Researcher: The target is an archaeal ParB/Sulfiredoxin domain-containing protein, or possibly one domain of it: MKGRWAMEWVEEDVTLVPLSWLKPHEEIKERNRDKLLEMTKRWGGYTKPLIVDKGTGAILDGHHRHSIAVLLGLKRVPALCVDYLNDERIQVDVWPNSGLASLTKEEVIEMSLSGGCFPPKTSRHIVAENTPPIFFTLDELMVYPSLKGPDGS

The starting design is a 70-residue minibinder: DLFDLEFEIFTKIRDNPEVRAKADQDEKRKLFKKLASEAIKKSPEYEELKEKGLDSFLDEMYDIFRDGPN

The two are predicted to dock like this:
Amino acid sequence: MKGRWAMEWVEEDVTLVPLSWLKPHEEIKERNRDKLLEMTKRWGGYTKPLIVDKGTGAILDGHHRHSIAVLLGLKRVPALCVDYLNDERIQVDVWPNSGLASLTKEEVIEMSLSGGCFPPKTSRHIVAENTPPIFFTLDELMVYPSLKGPDGS
Amino acid sequence: DLFDLEFEIFTKIRDNPEVRAKADQDEKRKLFKKLASEAIKKSPEYEELKEKGLDSFLDEMYDIFRDGPN
């Protein structure tokens, strides 16, 4: 399946979510994380949102950006919150050397809720590649105000 | 130095509209490696990277690129 009917996301679709809500399902590669950390510090912020299941906080894309947020002590990260189980535009597959023949969305959610993680390069999510440019500074991401209230504060 | 070169390449390619338009990961990787290689060949770091294996270095760069900026 190709992601040919991708949703056109706009910057207003991106929300800042609490780091504590996020639940990874896959381990990161420390070398990649460390290099990306230094680049993020030089850019001064995040230019690509994580993709997260809105019902659970499970991370679908952005495990390295999550790990970086932990190292930097950020309070929030930019995320596209999607209805993962019901959104047919999102498909999950496995990497060739993962040791798995297949992986379902439900198994991804189950892993994230269990507190466990698959080895690096296990799940592969086929999502829309064209996101709008965003930029959220590290200073913005270091603080709470919560954006989750009905008042939008 | 090498990090400064990588940073410039990632930043430029992250913002490249042709790269952003590639939905297929194999095609995006090919385009990334082409553009990064062109930039590396013009840099002082080229001879060292060629000796160490430029193609594998470019594959490693793409893996980090995929994890982060685009």
């Amino acid at each position: 399946m190709k992601g040919r009917w991708a949703m056109e996301w706009v910057e207003e679709d991106v929300t800042l979510v609490p780091l504590s809500w996020l639940k990874p399902h896959e381990e990161i590669k420390e070398r990649n994380r460390d290099k990306l950390l230094e680049m993020t510090k030089r850019w001064g912020g995040y230019t690509k949102p994580l993709i997260v299941d809105k019902g659970t906080g499970a991370i679908l894309d952005g495990h390295h950006r999550h790990s970086i947020a932990v190292l930097l002590g950020l309070k929030r990260v930019p995320a596209l919150c999607v209805d993962y189980l019901n959104d047919e535009r999102i498909q999950v597959d496995v990497w060739p050397n993962s040791g798995l023949a297949s992986l379902t969305k439900e198994e991804v959610i189950e892993m994230s809720l269990s507190g466990g993680c698959f080895p690096p390069k296990t799940s592969r999510h086929i999502v829309a590649e064209n996101t709008p440019p965003i930029f959220f500074t590290l200073d913005e991401l270091m603080v709470y105000p919560s954006l989750k209230g009905p008042d939008g504060s | 130095d090498l990090f400064d070169l990588e940073f410039e390449i990632f930043t430029k390619i992250r913002d490249n509209p042709e790269v952003r338009a590639k939905a297929d990961q194999d095609e995006k990787r090919k385009l990334f490696k082409k553009l990064a290689s062109e930039a590396i060949k013009k840099s002082p770091e080229y001879e060292e990277l060629k000796e160490k294996g430029l193609d594998s270095f470019l594959d490693e760069m793409y893996d980090i690129f995929r994890d982060g900026p685009n």

How does it sit?

Modeller: Binder helix 1 lays F3, F7 and F10 against a patch around the target's M39 and W43, with E6 and D4 pairing with target K35 and R42. Helix 5 lies alongside, reaching target N32, H64 and K121, while helix 3 meets target E129. All structures and binding outcomes here come from computation, not measurement.

Researcher: What about F3→L + E6→N? F3 rests on the target's E38, M39 and R42, and E6 forms a salt bridge with its K35.

Modeller: The design ranks far lower, with no reliable pose. Asparagine is shorter and uncharged, so losing the salt bridge may matter, but the two changes cannot be separated here.

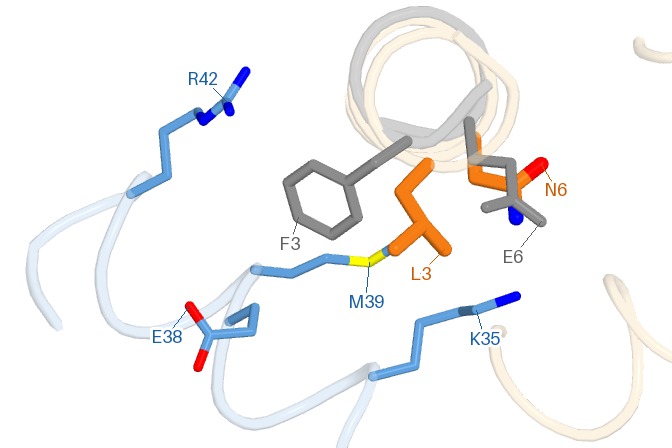
F3→L + E6→N overlaid on the earlier pose near target K35, E38, M39 and R42, with old side chains gray, new ones orange and target residues blue. Each close-up shows one of several predicted models, with close polar atoms joined by dashes; some don't hold up in repeat predictions, and the text doesn't count them.

Researcher: And F3→L + A23→S + N70→Y? A23 grazes target E129, and N70 has a backbone hydrogen bond with target K48.

Modeller: Predicted affinity is lower. L3 loses target M39, S23 makes no lasting contact, and Y70 trades the K48 bond for packing on target W43. Any of these could contribute.

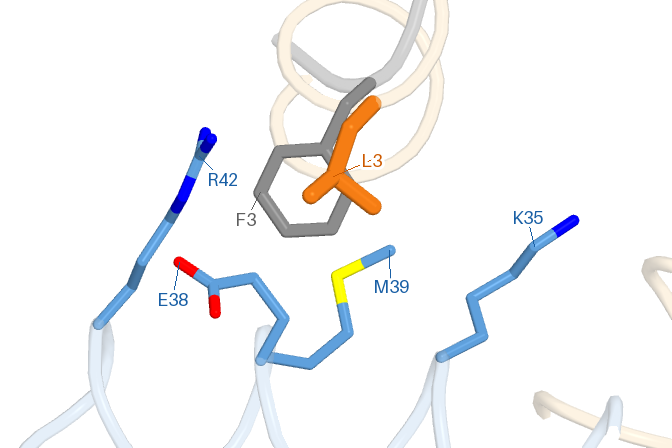
F3→L beside target K35, E38, M39 and R42.

Researcher: D63→H + D67→Y? D63 pairs with target K121, while D67 hydrogen-bonds to target N32 and R65 and rests on H64.

Modeller: That is a large predicted loss, and the pose becomes uncertain. Replacing small acids with rings probably suits this polar, basic patch poorly.

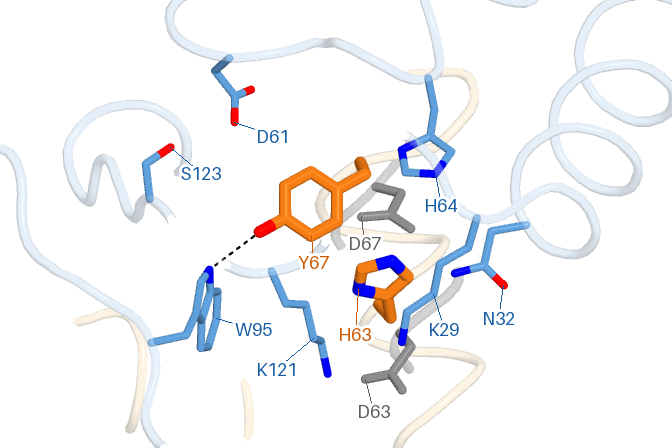
D63→H + D67→Y near target N32, H64 and K121.

Researcher: How does F3→L + A23→V + N70→Q fare, replacing the contacts at target E38, M39, R42, E129 and K48?

Modeller: It ranks higher and becomes the incumbent. L3 keeps the phenylalanine's partners, V23 brushes target E129 and N130, Q70 retains the K48 bond, and binder F10 gains target W43. Leucine is evidently tolerated at 3, so the earlier losses more likely came from its companions.

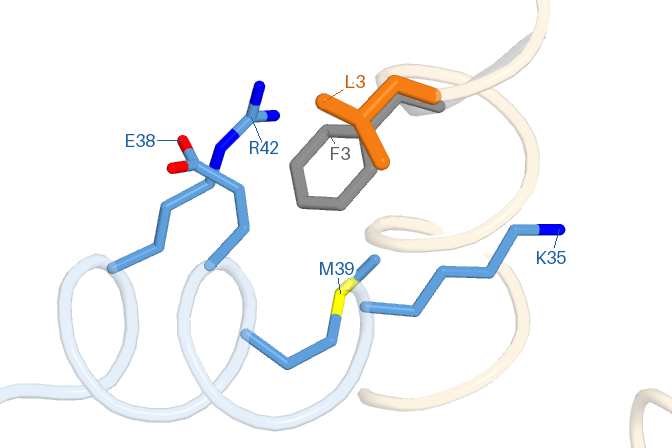
F3→L against target K35, E38, M39 and R42.

Researcher: From there, F10→I + N16→D? F10 lies on target M39 and W43, and N16 has no stable contact.

Modeller: A predicted gain, and both changes carry forward. I10 keeps both partners, D16 stays off the target, and binder I64 now reaches target M39. A smaller hydrophobic residue may let the helices settle closer, though D16 could also contribute.

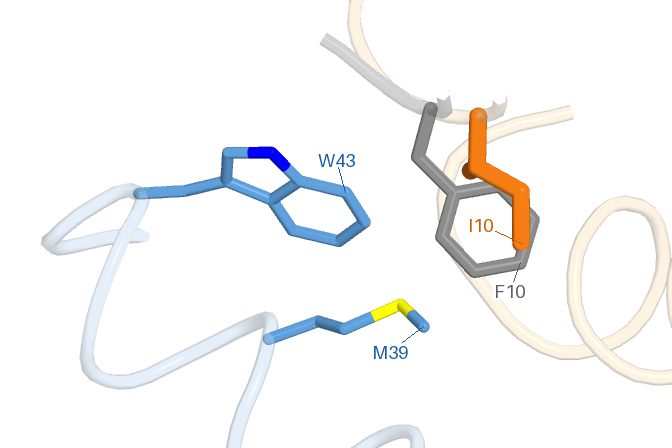
F10→I beside target M39 and W43.

Researcher: T11→L + D63→Y? T11 hydrogen-bonds to target W43, and D63 has its salt bridge with target K121.

Modeller: This ranks far below the incumbent, without a dependable pose. Leucine's side chain cannot hydrogen-bond and tyrosine lacks the charge, so either could be responsible.

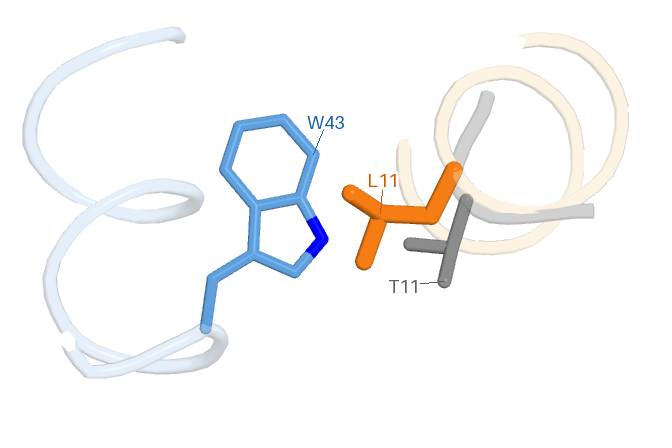
T11→L overlaid on the earlier pose near target W43.

Researcher: What of F7→D + D26→Y? F7 nestles among target M39, R42 and W43, whereas D26 only skims target R124.

Modeller: Predicted affinity is much lower. D7 gains a salt bridge with R42 but loses W43, and binder I10 comes away from M39 and W43. Y26 remains peripheral. An ion pair seems a poor exchange for hydrophobic packing here.

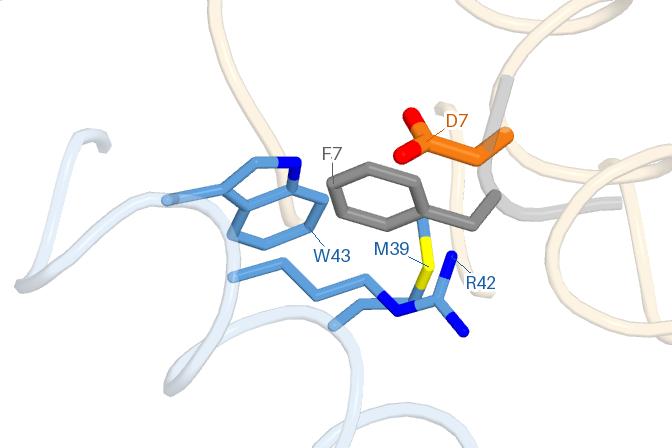
F7→D among target M39, R42 and W43.

Researcher: E6→D + D63→S, at the salt bridges with target K35 and K121?

Modeller: The design ranks far lower and has no trustworthy pose. Aspartate keeps the charge but may be too short, and it favors helices less. Serine also removes the other charge, so the cause stays open.

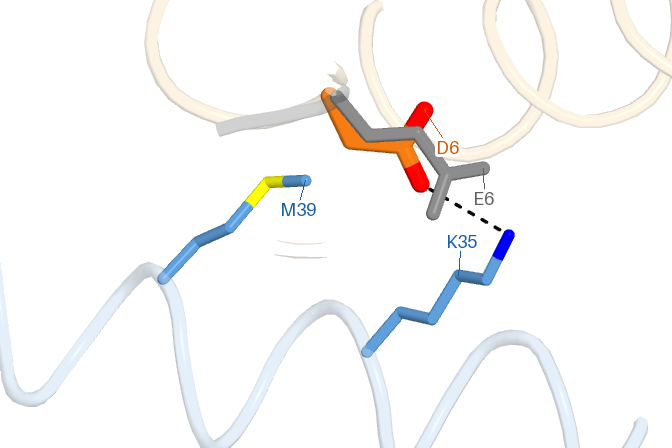
E6→D near target K35 and M39.

Researcher: L3→F + D26→S? L3 now touches target K35 and E38, and D26 grazes target R124.

Modeller: The ranking is about level, so the incumbent stays. F3 adds target M39 and R42, S26 has no steady partner, and binder D63 loses its salt bridge. Position 3 appears to accept either hydrophobic residue.

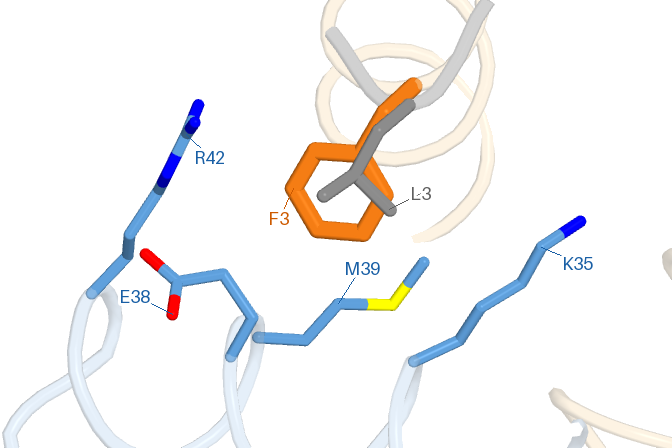
L3→F beside target K35, E38, M39 and R42.

Researcher: F7→W + Q25→T? F7 contacts target M39, R42 and W43, and Q25 leans on target E129.

Modeller: Predicted affinity is essentially unchanged, and neither is kept. W7 holds the same partners, suggesting room for a larger aromatic ring. T25 lets go of E129, while binder V23 settles onto it.

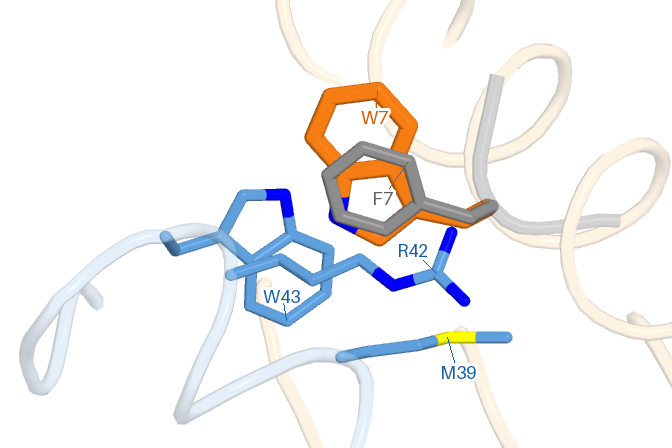
F7→W among target M39, R42 and W43.

Researcher: R20→Q + D67→I? R20 brushes target P133, and D67 engages target N32, H64 and R65.

Modeller: That brings a predicted loss. Q20 makes no lasting contact. I67 keeps the backbone bond with R65 and rests on target N32, L36 and H64, but the N32 hydrogen bond goes, as does binder R66's salt bridge with target D61. Added packing apparently cannot replace these polar interactions.

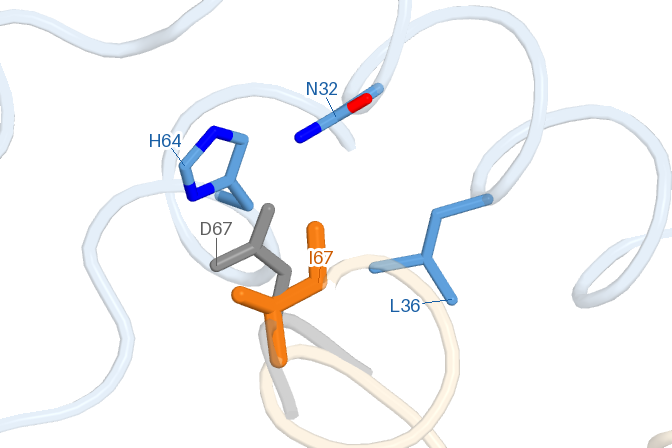
D67→I near target N32, L36 and H64.

Researcher: F7→S + R14→I? F7 sits on target M39, R42 and W43, and R14 on target W43 and T47.

Modeller: It ranks much lower. S7 reaches only M39, I14 only W43, and binder Q70 loses target K48. As with aspartate, a small polar residue at 7 probably leaves the patch poorly covered.

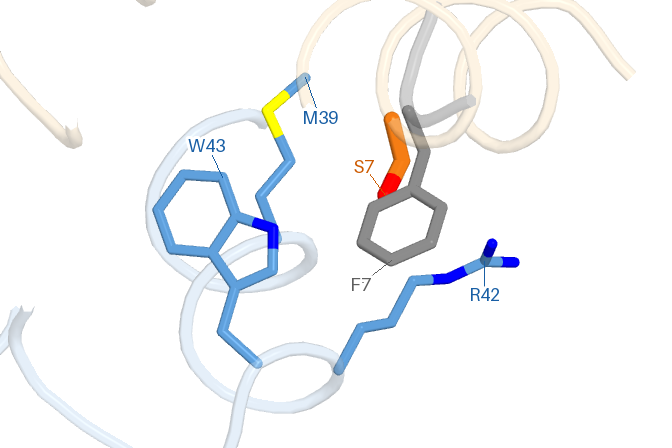
F7→S beside target M39, R42 and W43.

Researcher: And R14→M + Q70→N, where R14 touches target W43 and T47 and Q70 bonds with target K48?

Modeller: The design roughly ties with the incumbent, which stands. M14 keeps only W43, and N70 preserves the backbone bond. Arginine's charge and T47 contact look dispensable, strengthening the case against serine at 7.

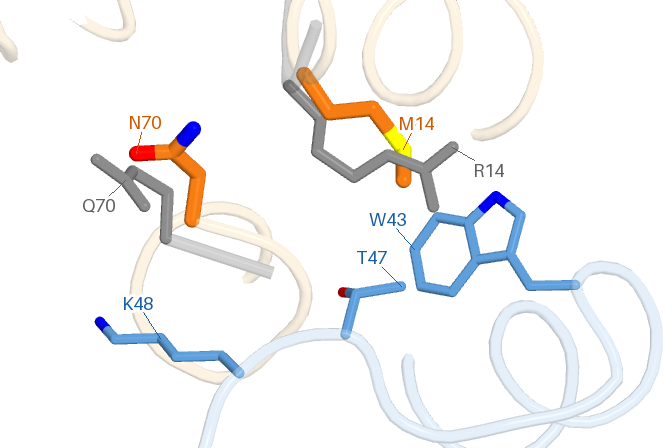
R14→M + Q70→N near target W43, T47 and K48.

Researcher: D24→I + I64→W? D24 has no regular partner, and I64 fits against target N32, K35 and M39.

Modeller: Predicted affinity is lower, and the binder adopts a different pose. W64 lies on target K35, L36, M39 and W43, while I24 finds target W5. Tryptophan may be too bulky for the original fit, or the new hydrophobic residue at 24 may draw the binder elsewhere.

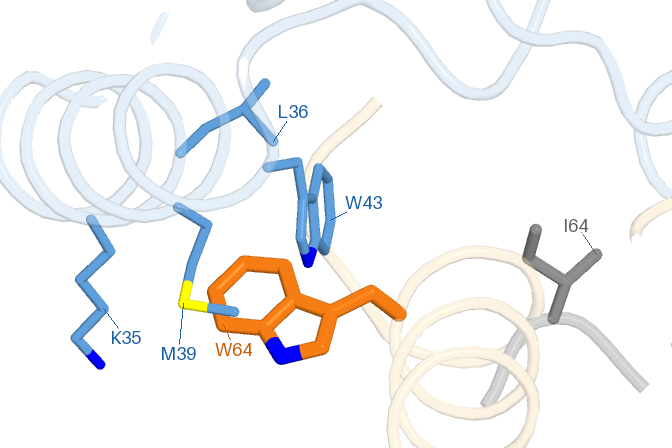
I64→W near target K35, L36, M39 and W43, with the old binder overlaid on the new pose.

Researcher: D63→E + I64→M? D63 pairs with target K121, and I64 touches target N32, K35 and M39.

Modeller: The predicted loss is large, and the pose shifts. E63 keeps the salt bridge and hydrogen-bonds to N32, which M64 no longer touches. Binder I10 loses target M39 and W43, and T11 loses its bond to W43. The longer side chains may lever helix 1 out of place.

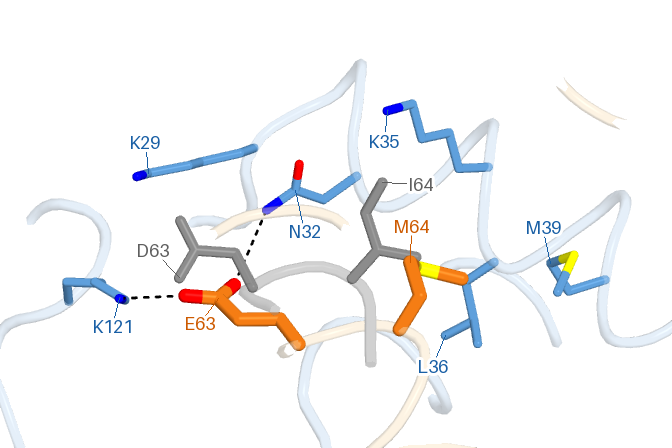
D63→E + I64→M near target N32, K35, M39 and K121.

Researcher: Q25→E + P69→A? Q25 rests on target E129, and P69 on target W43.

Modeller: This ranks higher, making it the new incumbent. A69 keeps W43. E25 leaves E129, but binder V23 packs there, and binder R20 and K22 form backbone hydrogen bonds with target N130. Alanine may ease the end of helix 5, or E25 may reposition the nearby loop; neither is isolated.

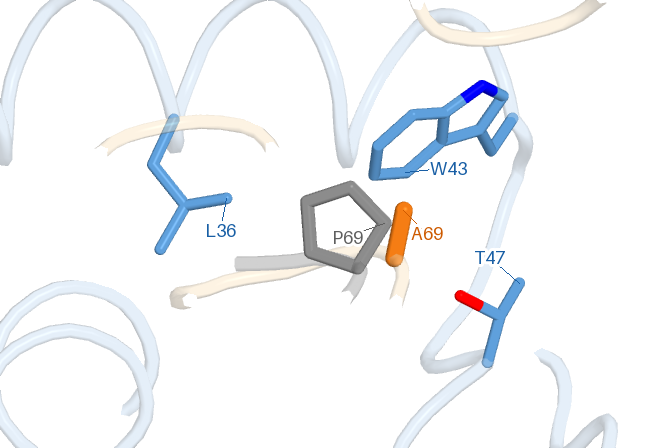
P69→A near target L36, W43 and T47.

Researcher: E6→M + A69→P? E6 pairs with target K35, and A69 touches target W43.

Modeller: Predicted affinity is far lower, with no credible pose. Earlier incumbents docked with proline at 69, so E6→M is the likelier cause. Methionine offers length but no charge.

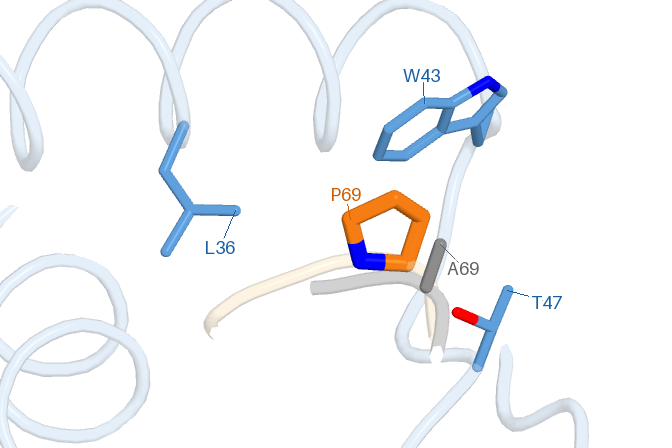
A69→P near target L36, W43 and T47.

Researcher: Which design is best overall?

Modeller: The incumbent, carrying F3→L + F10→I + N16→D + A23→V + Q25→E + P69→A + N70→Q, ranks far above the start and has a confidently predicted interface.

Its sequence is: DLLDLEFEIITKIRDDPEVRAKVDEDEKRKLFKKLASEAIKKSPEYEELKEKGLDSFLDEMYDIFRDGAQ

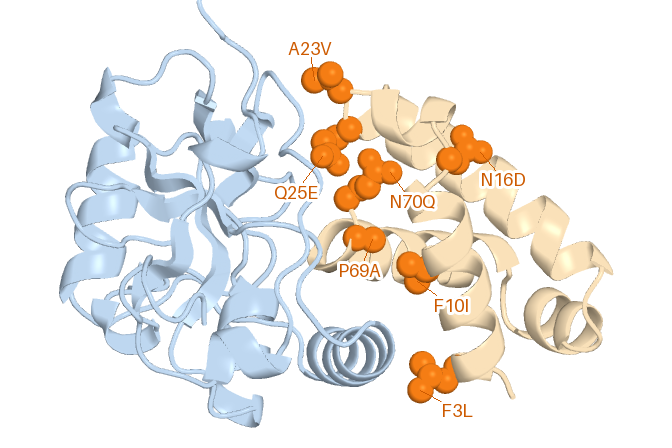
The final complex, with the target pale blue, the binder pale orange and side chains that differ from the start as orange spheres.

Researcher: What does this target want from a binder?

Modeller: The predictions favor hydrophobic cover for target M39 and W43: an aromatic at binder position 7, isoleucine at 10 and 64, and alanine at 69, with leucine or phenylalanine nearby at 3. Around that, they favor binder E6 pairing with target K35, T11 hydrogen-bonding to target W43, and D67 beside target H64 and R65. The best design also keeps salt bridges from binder D4 and E60 to target R42 and R31, and a backbone bond from position 70 to target K48.

They disfavor small polar residues at 7, larger ones at 64, hydrophobic or aromatic replacements at 67, and shortening or neutralizing E6. Every design replacing binder D63 ranks far lower too, although its salt bridge is absent from the final model. Because changes always come in groups, these preferences remain inferences.